# Tuning a Nanobody Against Nicotine Blue Oxidoreductase

The surface that this nanobody covered on nicotine blue oxidoreductase (nboR), from Paenarthrobacter nicotinovorans, was assembled from helices, strands and the loops between them. It brought together residues from distant parts of the chain, some charged and some nonpolar.

Target sequence: MGDTDLPCVTGVLLAAGAGKRLGRGPKALLPYRGRTLVEDAAETMLVGGCHEVVIVLGANAQAVCARANLEPYRIVVNHDWSSGMGSSYLAGDAAAHTKNHILVALVDQPGLSVTTVGRLLVSHRPGRISSAAYSSLDSPRVLRRGHPMVIDAGLRPAVASTVSGDAGARVFLRQKPWLVDLIDCSDESTGEDVDTVEQMYRLL

Starting nanobody sequence: EVQLLESGGGEVQPGGSLRLSCAASGFTFSSYAISWYRQAPGKQREWVSYIYSGGSTYYAESVKGRFTISRDNAKNTLYLQMSSLRAEDTAVYYCARENEYKGWATDYFDIWGQGTLVTVKP

Computed backbone of the complex, before any changes:
């Protein structure tokens, strides 16, 4: 039928970290694919099928807003960013319409593609979590859950109730692994992030 | 060198108790979350318990109420107190350092111990 029959999904892009270990200023502003990381990821989420994108900023919110074109997106500033990524997740979750699923992505994980976003949205089943998953060279037959992931609207309250500090949703996922569908995205990226100078090659 | 070394495993009767230790060296132990995992023969490794750097604790449903994770930051040691042990608890138990708290939902581990065997006799 038409687009009105598809479930509504809010993209939640977690971008609140200070980037201290990298030493190159906020990771959200690193050059990637002709833009900043934050612009690339947010546009990818919209083009891939999210109905809107909420960007959660923190340590460097003013600098990021001044230097990136974020007009198409909703901005939430998490003033508690230093307590860990869990508080940023909760801020983004609170900003999303309660009836929407959320697609959660990390700004420091380059290689997010429109194909990965679309695959997750198409694969999503009611009452479940759909996680992009990646194999590694060490265990090429074993998928490890990563990002992005889609959290069904019906599960959002339960996930939020288990979130603390740096744990994010991992406590929920470890306690209820049968609710998670792993969606192989190894063809699109490694699923790795950029935290150190040695890892900067992942942005080329 | 960053190391994690488990100890305290052994044989025990059903309903018995054991205390596992994980000695950490080569890093700032108090700054990291640490987990216990276990692997029974022929099965996938499964998460058992997690302790946050700030002290909050979390458990798999299968061990909640029977196992207690704790840490002593002054001794750089992680503990798992196991009680009411069952045959299905037989496994090699590993401690693992959480890698940089990267994913609110992602399991990133950069250092594992060698493991200690716990056998619960039938």
């Amino acid at each position: 039928m038409g687009d009105t029959d598809l479930p509504c999904v809010t993209g939640v892009l977690l971008a609140a970290g200070a980037g201290k270990r990298l030493g190159r200023g906020p990771k959200a502003l690193l050059p990637y694919r002709g833009r900043t990381l934050v612009e690339d990821a947010a546009e990818t989420m919209l083009v891939g099928g999210c109905h809107e994108v909420v960007i959660v900023l923190g340590a460097n919110a003013q600098a990021v807003c001044a230097r990136a074109n974020l007009e198409p997106y909703r901005i939430v500033v998490n003033h508690d960013w230093s307590s860990g990524m869990g508080s940023s997740y909760l801020a983004g979750d609170a900003a999303a319409h309660t009836k929407n699923h959320i697609l959660v992505a990390l700004v420091d994980q380059p290689g997010l593609s429109v194909t990965t976003v679309g695959r997750l949205l198409v694969s999503h089943r009611p009452g479940r979590i759909s996680s992009a998953a990646y194999s590694s060279l060490d265990s090429p037959r074993v998928l490890r859950r990563g990002h992005p992931m889609v959290i069904d609207a019906g599960l959002r309250p339960a996930v939020a109730s288990t979130v603390s500090g740096d744990a994010g949703a991992r406590v929920f996922l470890r306690q209820k692994p049968w609710l998670v569908d792993l969606i192989d995205c190894s063809d699109e990226s490694t699923g790795e992030d950029v935290d150190t100078v040695e890892q900067m090659y992942r942005l080329l | 060198e960053v190391q994690l070394l488990e100890s305290g495993g052994g044989e025990v009767q059903p309903g018995g108790s054991l205390r596992l230790s994980c000695a950490a060296s080569g890093f700032t132990f108090s700054s990291y979350a640490i987990s216990w995992y276990r692997q029974a023969p022929g099965k996938q490794r499964e998460w058992v318990s997690y302790i946050y750097s700030g002290g909050s604790t979390y458990y798999a449903e299968s061990v909640k109420g029977r196992f207690t994770i704790s840490r002593d930051n002054a001794k750089n040691t992680l503990y798992l107190q196991m009680s009411s042990l069952r045959a299905e608890d037989t496994a090699v138990y590993y401690c693992a350092r959480e890698n940089e708290y990267k994913g609110w939902a992602t399991d990133y581990f950069d250092i594992w111990g060698q493991g200690t065997l716990v056998t619960v006799k039938p």

All structures were computer models, and all outcomes were predictions drawn from them rather than measurements. Each mutant in this ranked series carried one edit and was compared with the template, meaning the best design up to that point. Residues are numbered sequentially along each chain, without an antibody numbering scheme.

## CDR2 and the facing target loop

The first mutant changed tyrosine 52 to serine in the binder's CDR2, and the calculation strongly favored it. The starting design had no reliable placement on the target, whereas the new serine lay against Asp166 in a target loop and hydrogen-bonded to it. A short side chain may have brought a hydroxyl to this carboxylate where a bulky ring fitted poorly. This mutant became the template.

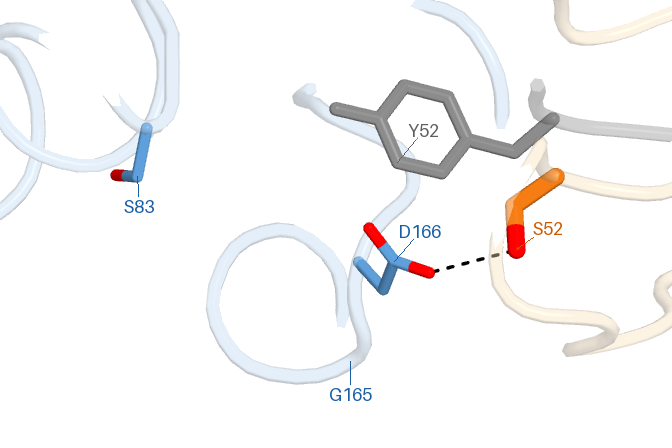
Tyrosine 52 to serine is shown near target Ser83, Gly165 and Asp166, with the old side chain gray, the new one orange and the target residues blue. Only one of the repeated predictions is pictured each time, with dashes for its possible hydrogen bonds; the text counts only contacts that most of the models share.

## CDR3 and the target helices

Changing asparagine 99 to tyrosine in CDR3 was heavily disfavored. The asparagine had made no consistent contact with the target, yet the mutant could not be positioned with confidence. Lost contacts therefore offered no explanation, although the binder loop may have had trouble accommodating a large ring.

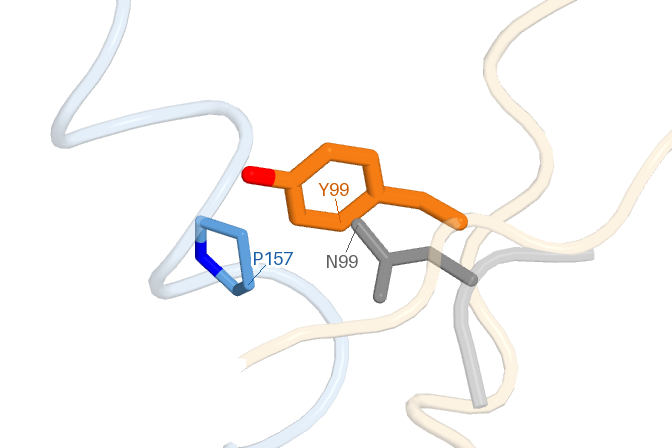
Asparagine 99 to tyrosine is shown with target Pro157, the old binder overlaid on the new pose.

The calculation also strongly disfavored tryptophan 104 to tyrosine in CDR3. The tryptophan had nestled among target Leu14, Met85, Tyr89, Val104, His147, Met149, Ile151 and Ala169. It had also hydrogen-bonded to target His147, while its backbone paired with that of target Ala169 and Arg170. With tyrosine, no dependable complex emerged, suggesting that a smaller ring could not replace the broad indole in this largely nonpolar pocket.

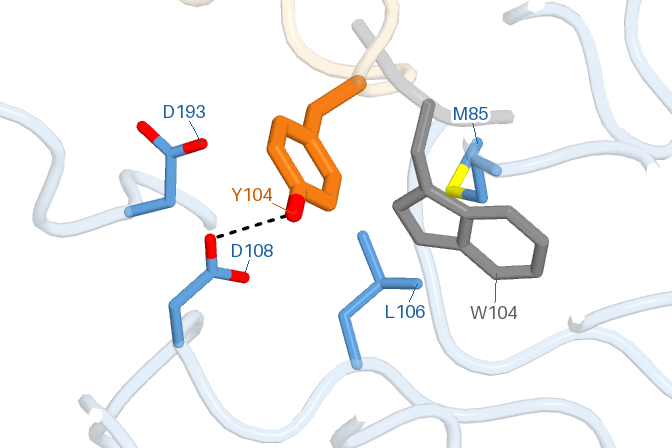
Tryptophan 104 to tyrosine is shown with target Met85, Leu106, Asp108 and Asp193, the old binder overlaid on the new pose.

Glutamate 98 to glutamine, also in CDR3, was disfavored by a wide margin. The glutamate had formed salt bridges with target Arg170 and Arg174, about one helical turn apart, and the mutant had no convincing binding orientation. Because glutamine keeps roughly the same shape but is neutral, the negative charge appeared to be the important feature.

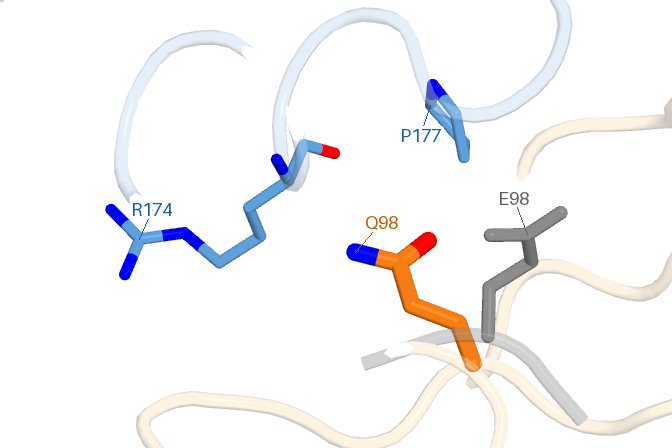
Glutamate 98 to glutamine is shown with target Arg174 and Pro177, the old binder overlaid on the new pose.

The mutant carrying asparagine 99 to aspartate was slightly favored by the calculation. Where the binder's asparagine had lacked a regular partner, aspartate formed a salt bridge with target Arg21. Adding charge with little change in shape may have suited this arginine-rich surface. The template now carried Ser52 and Asp99.

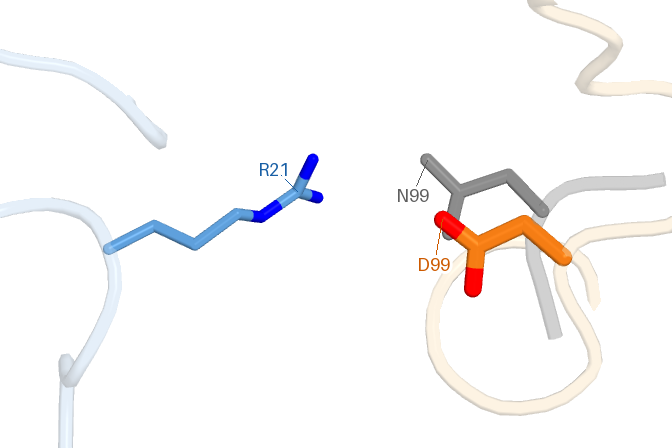
Asparagine 99 to aspartate is shown with target Arg21.

On this new template, glutamate 98 to glutamine was tried again and was again strongly disfavored. The salt bridges to target Arg170 and Arg174 gave way to an uncertain placement of the whole binder. Its neighboring Asp99 apparently could not substitute for a charge at position 98.

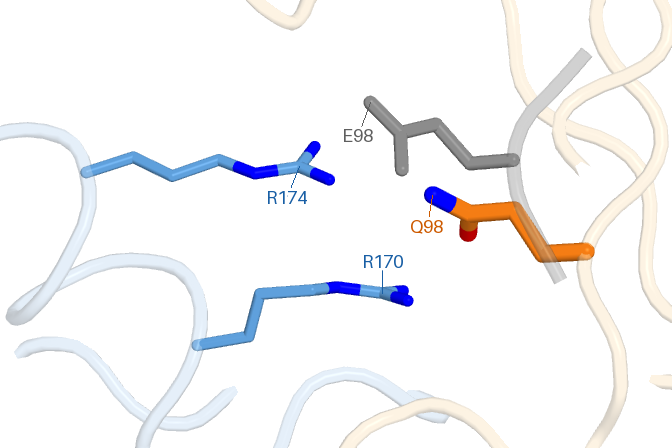
Glutamate 98 to glutamine is shown with target Arg170 and Arg174.

## CDR1 and the adjoining framework

In CDR1, serine 35 to aspartate was disfavored. A hydrogen bond to target Arg174 became a salt bridge, which alone might have seemed an improvement. However, binder Tyr37 lost its hydrogen bond to that arginine, and binder Trp47 and Tyr50 lost their packing against target Gln175 and Ala167, respectively. Binder Tyr101 gained contact with target Arg21, but binder Asp99 came near the like charges of target Asp193 and Asp195. The new ion pair seemed to cost more in its surroundings than it contributed.

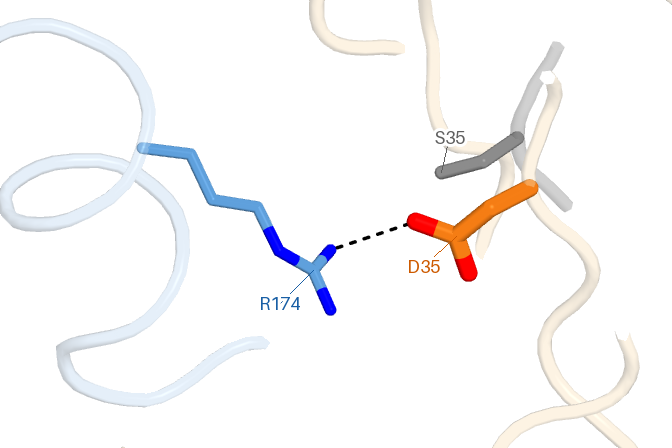
Serine 35 to aspartate is shown with target Arg174.

## CDR3 and the target strands

Alanine 105 to tyrosine in CDR3 gave a mutant that the calculation disfavored. Alanine had touched target Met149 and made a backbone hydrogen bond to target Arg145. Tyrosine kept these contacts and also reached target Leu14, Met85, Tyr89, Leu106, His147 and Ala169, while binder Tyr101 picked up target Asp108 and Asp193. In exchange, binder Asp99 lost its salt bridge, and binder Ser52 and Tyr58 no longer rested against target Asp166 and Gln175, respectively. One possible penalty was a hydroxyl left in nonpolar surroundings without a hydrogen-bond partner.

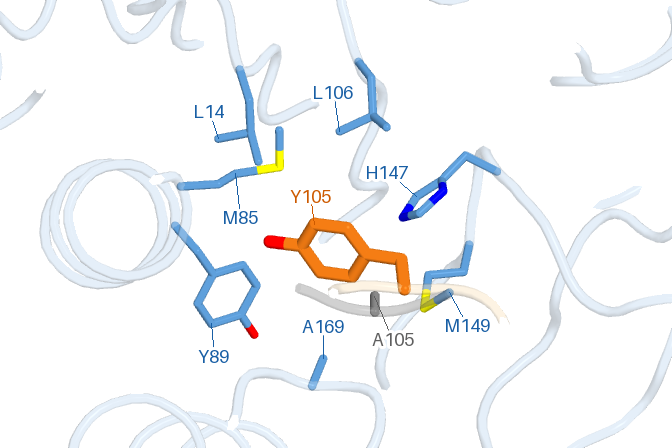
Alanine 105 to tyrosine is shown among target Leu14, Met85, Tyr89, Leu106, His147, Met149 and Ala169.

Alanine 105 to phenylalanine was favored by the calculation. The backbone bond to target Arg145 remained, and the ring settled against target strand residues Val104, Leu106 and Met149 and loop residues His147 and Pro148. Binder Ser56 and Tyr58 gained hydrogen bonds to target Asp166, and the backbone of binder Asp99 gained one to target Arg170.

The contacts lost with tyrosine, including the salt bridge to target Arg21, were lost here too, so they could not account for the difference. The site more plausibly preferred a side chain larger than alanine but without a polar tip. Phe105 joined Ser52 and Asp99 in the template.

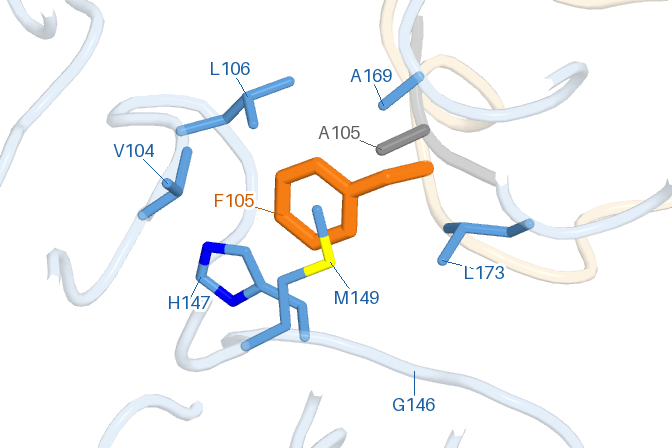
Alanine 105 to phenylalanine is shown among target Val104, Leu106, Gly146, His147, Met149, Ala169 and Leu173.

## The target loop and helix from Gly165 to Gln175

Changing the binder's glutamate 98 to tyrosine was sharply disfavored. Without the carboxylate that had bridged target Arg170 and Arg174, the model offered no trustworthy arrangement of the complex. Aromatic rings can stack against arginine, but tyrosine failed here as glutamine had, again pointing to a need for charge.

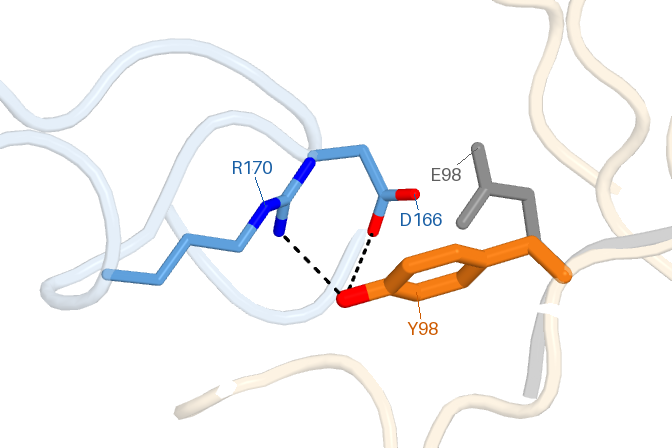
Glutamate 98 to tyrosine is shown with target Asp166 and Arg170, the old binder overlaid on the new pose.

The calculation heavily disfavored tyrosine 50 to alanine in CDR2. The tyrosine had lain against target Ala167 and Arg170 and hydrogen-bonded to the latter. Trimming it left the binder's placement unresolved, probably because a methyl group could supply neither the packing surface nor the hydroxyl. This edit did not separate those roles.

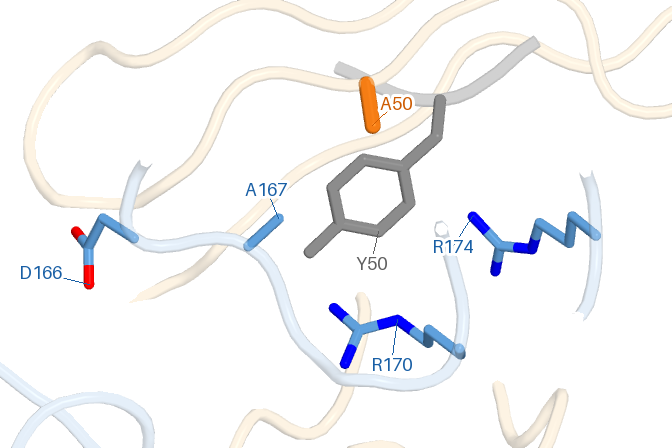
Tyrosine 50 to alanine is shown with target Asp166, Ala167, Arg170 and Arg174.

Glycine 54 to histidine, further along CDR2, was neither favored nor disfavored. Glycine had no lasting target contact, whereas histidine hydrogen-bonded to target Asp166. However, binder Ser56 and Tyr58 lost their bonds to that aspartate, and binder Trp104 lost its backbone bond to target Ala169. New packing appeared between binder Tyr58 and target Gly165, and between binder Lys102 and target Asp193 and Val194. Gains and losses seemed to cancel, and the template kept glycine.

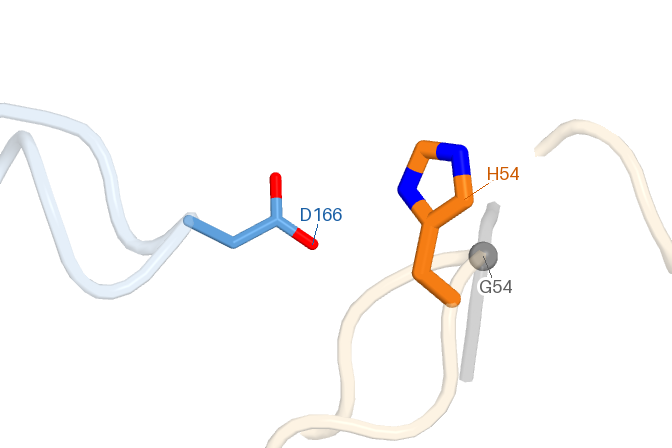
Glycine 54 to histidine is shown with target Asp166.

With tyrosine 58 to phenylalanine in CDR2, the mutant was slightly disfavored. The ring still touched target Ala167 and Val171 and now reached Gln175, but its hydrogen bond to target Asp166 disappeared, as did that of binder Ser56. Binder Tyr50 traded its contacts with target Arg170 for a hydrogen bond to the backbone of target Ala167. The hydroxyl at position 58 thus appeared modestly useful, its removal perhaps cushioned by added packing from binder Trp47 and Ser52.

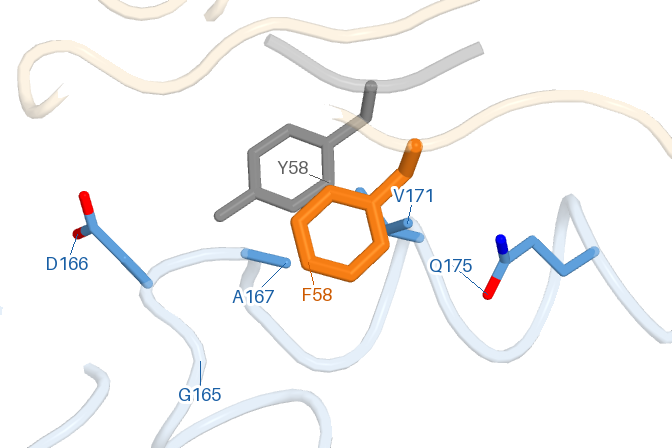
Tyrosine 58 to phenylalanine is shown with target Gly165, Asp166, Ala167, Val171 and Gln175.

Aspartate 99 to serine in CDR3 was strongly disfavored by the calculation. Its backbone hydrogen bond to target Arg170 survived, so the direct contact did not explain the result. Elsewhere, despite some new CDR2 contacts, binder Ser35 lost its hydrogen bond to target Arg174, and binder Tyr50 disengaged from target Arg170. Aspartate may have acted indirectly, through loop shape or overall charge.

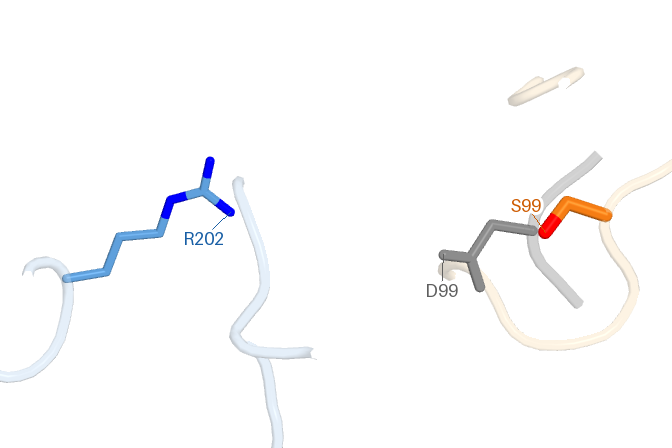
Aspartate 99 to serine is shown with target Arg202.

## The interface as a whole

The best design combined tyrosine 52 to serine, asparagine 99 to aspartate and alanine 105 to phenylalanine. The calculation greatly favored it over the starting design, although confidence in its predicted interface was only moderate.

Final nanobody sequence: EVQLLESGGGEVQPGGSLRLSCAASGFTFSSYAISWYRQAPGKQREWVSYISSGGSTYYAESVKGRFTISRDNAKNTLYLQMSSLRAEDTAVYYCAREDEYKGWFTDYFDIWGQGTLVTVKP

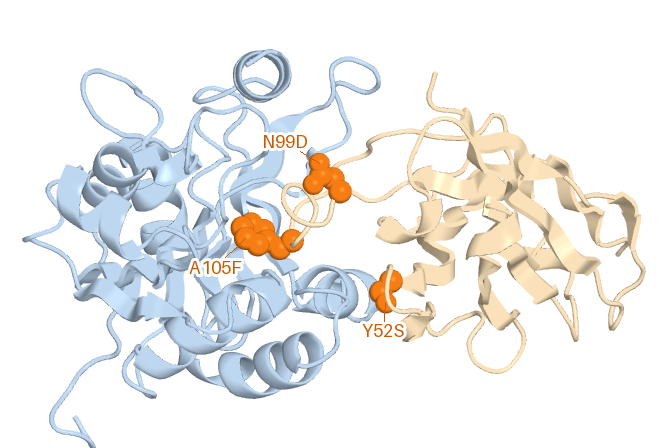
The whole final complex is shown with the target pale blue, the binder pale orange and the side chains that differ from the start as orange spheres.

Against the target's nonpolar patch, the predictions favored tryptophan at binder position 104 and phenylalanine at 105. Around target Arg170 and Arg174, they favored a negative charge at binder position 98, supported by Tyr50 and a small, neutral Ser35. Near target Asp166, they preferred a small hydroxyl-bearing residue at binder position 52 and, mildly, the hydroxyl of Tyr58. Aspartate was the best residue tried at binder position 99, while position 54 tolerated either glycine or histidine.

By the same predictions, the binder edits to avoid were neutralizing position 98, removing the ring at 50, putting tyrosine at 52, 99, 104 or 105, and putting serine at 99. They also argued against an extra salt bridge from position 35, which came at the expense of neighboring contacts.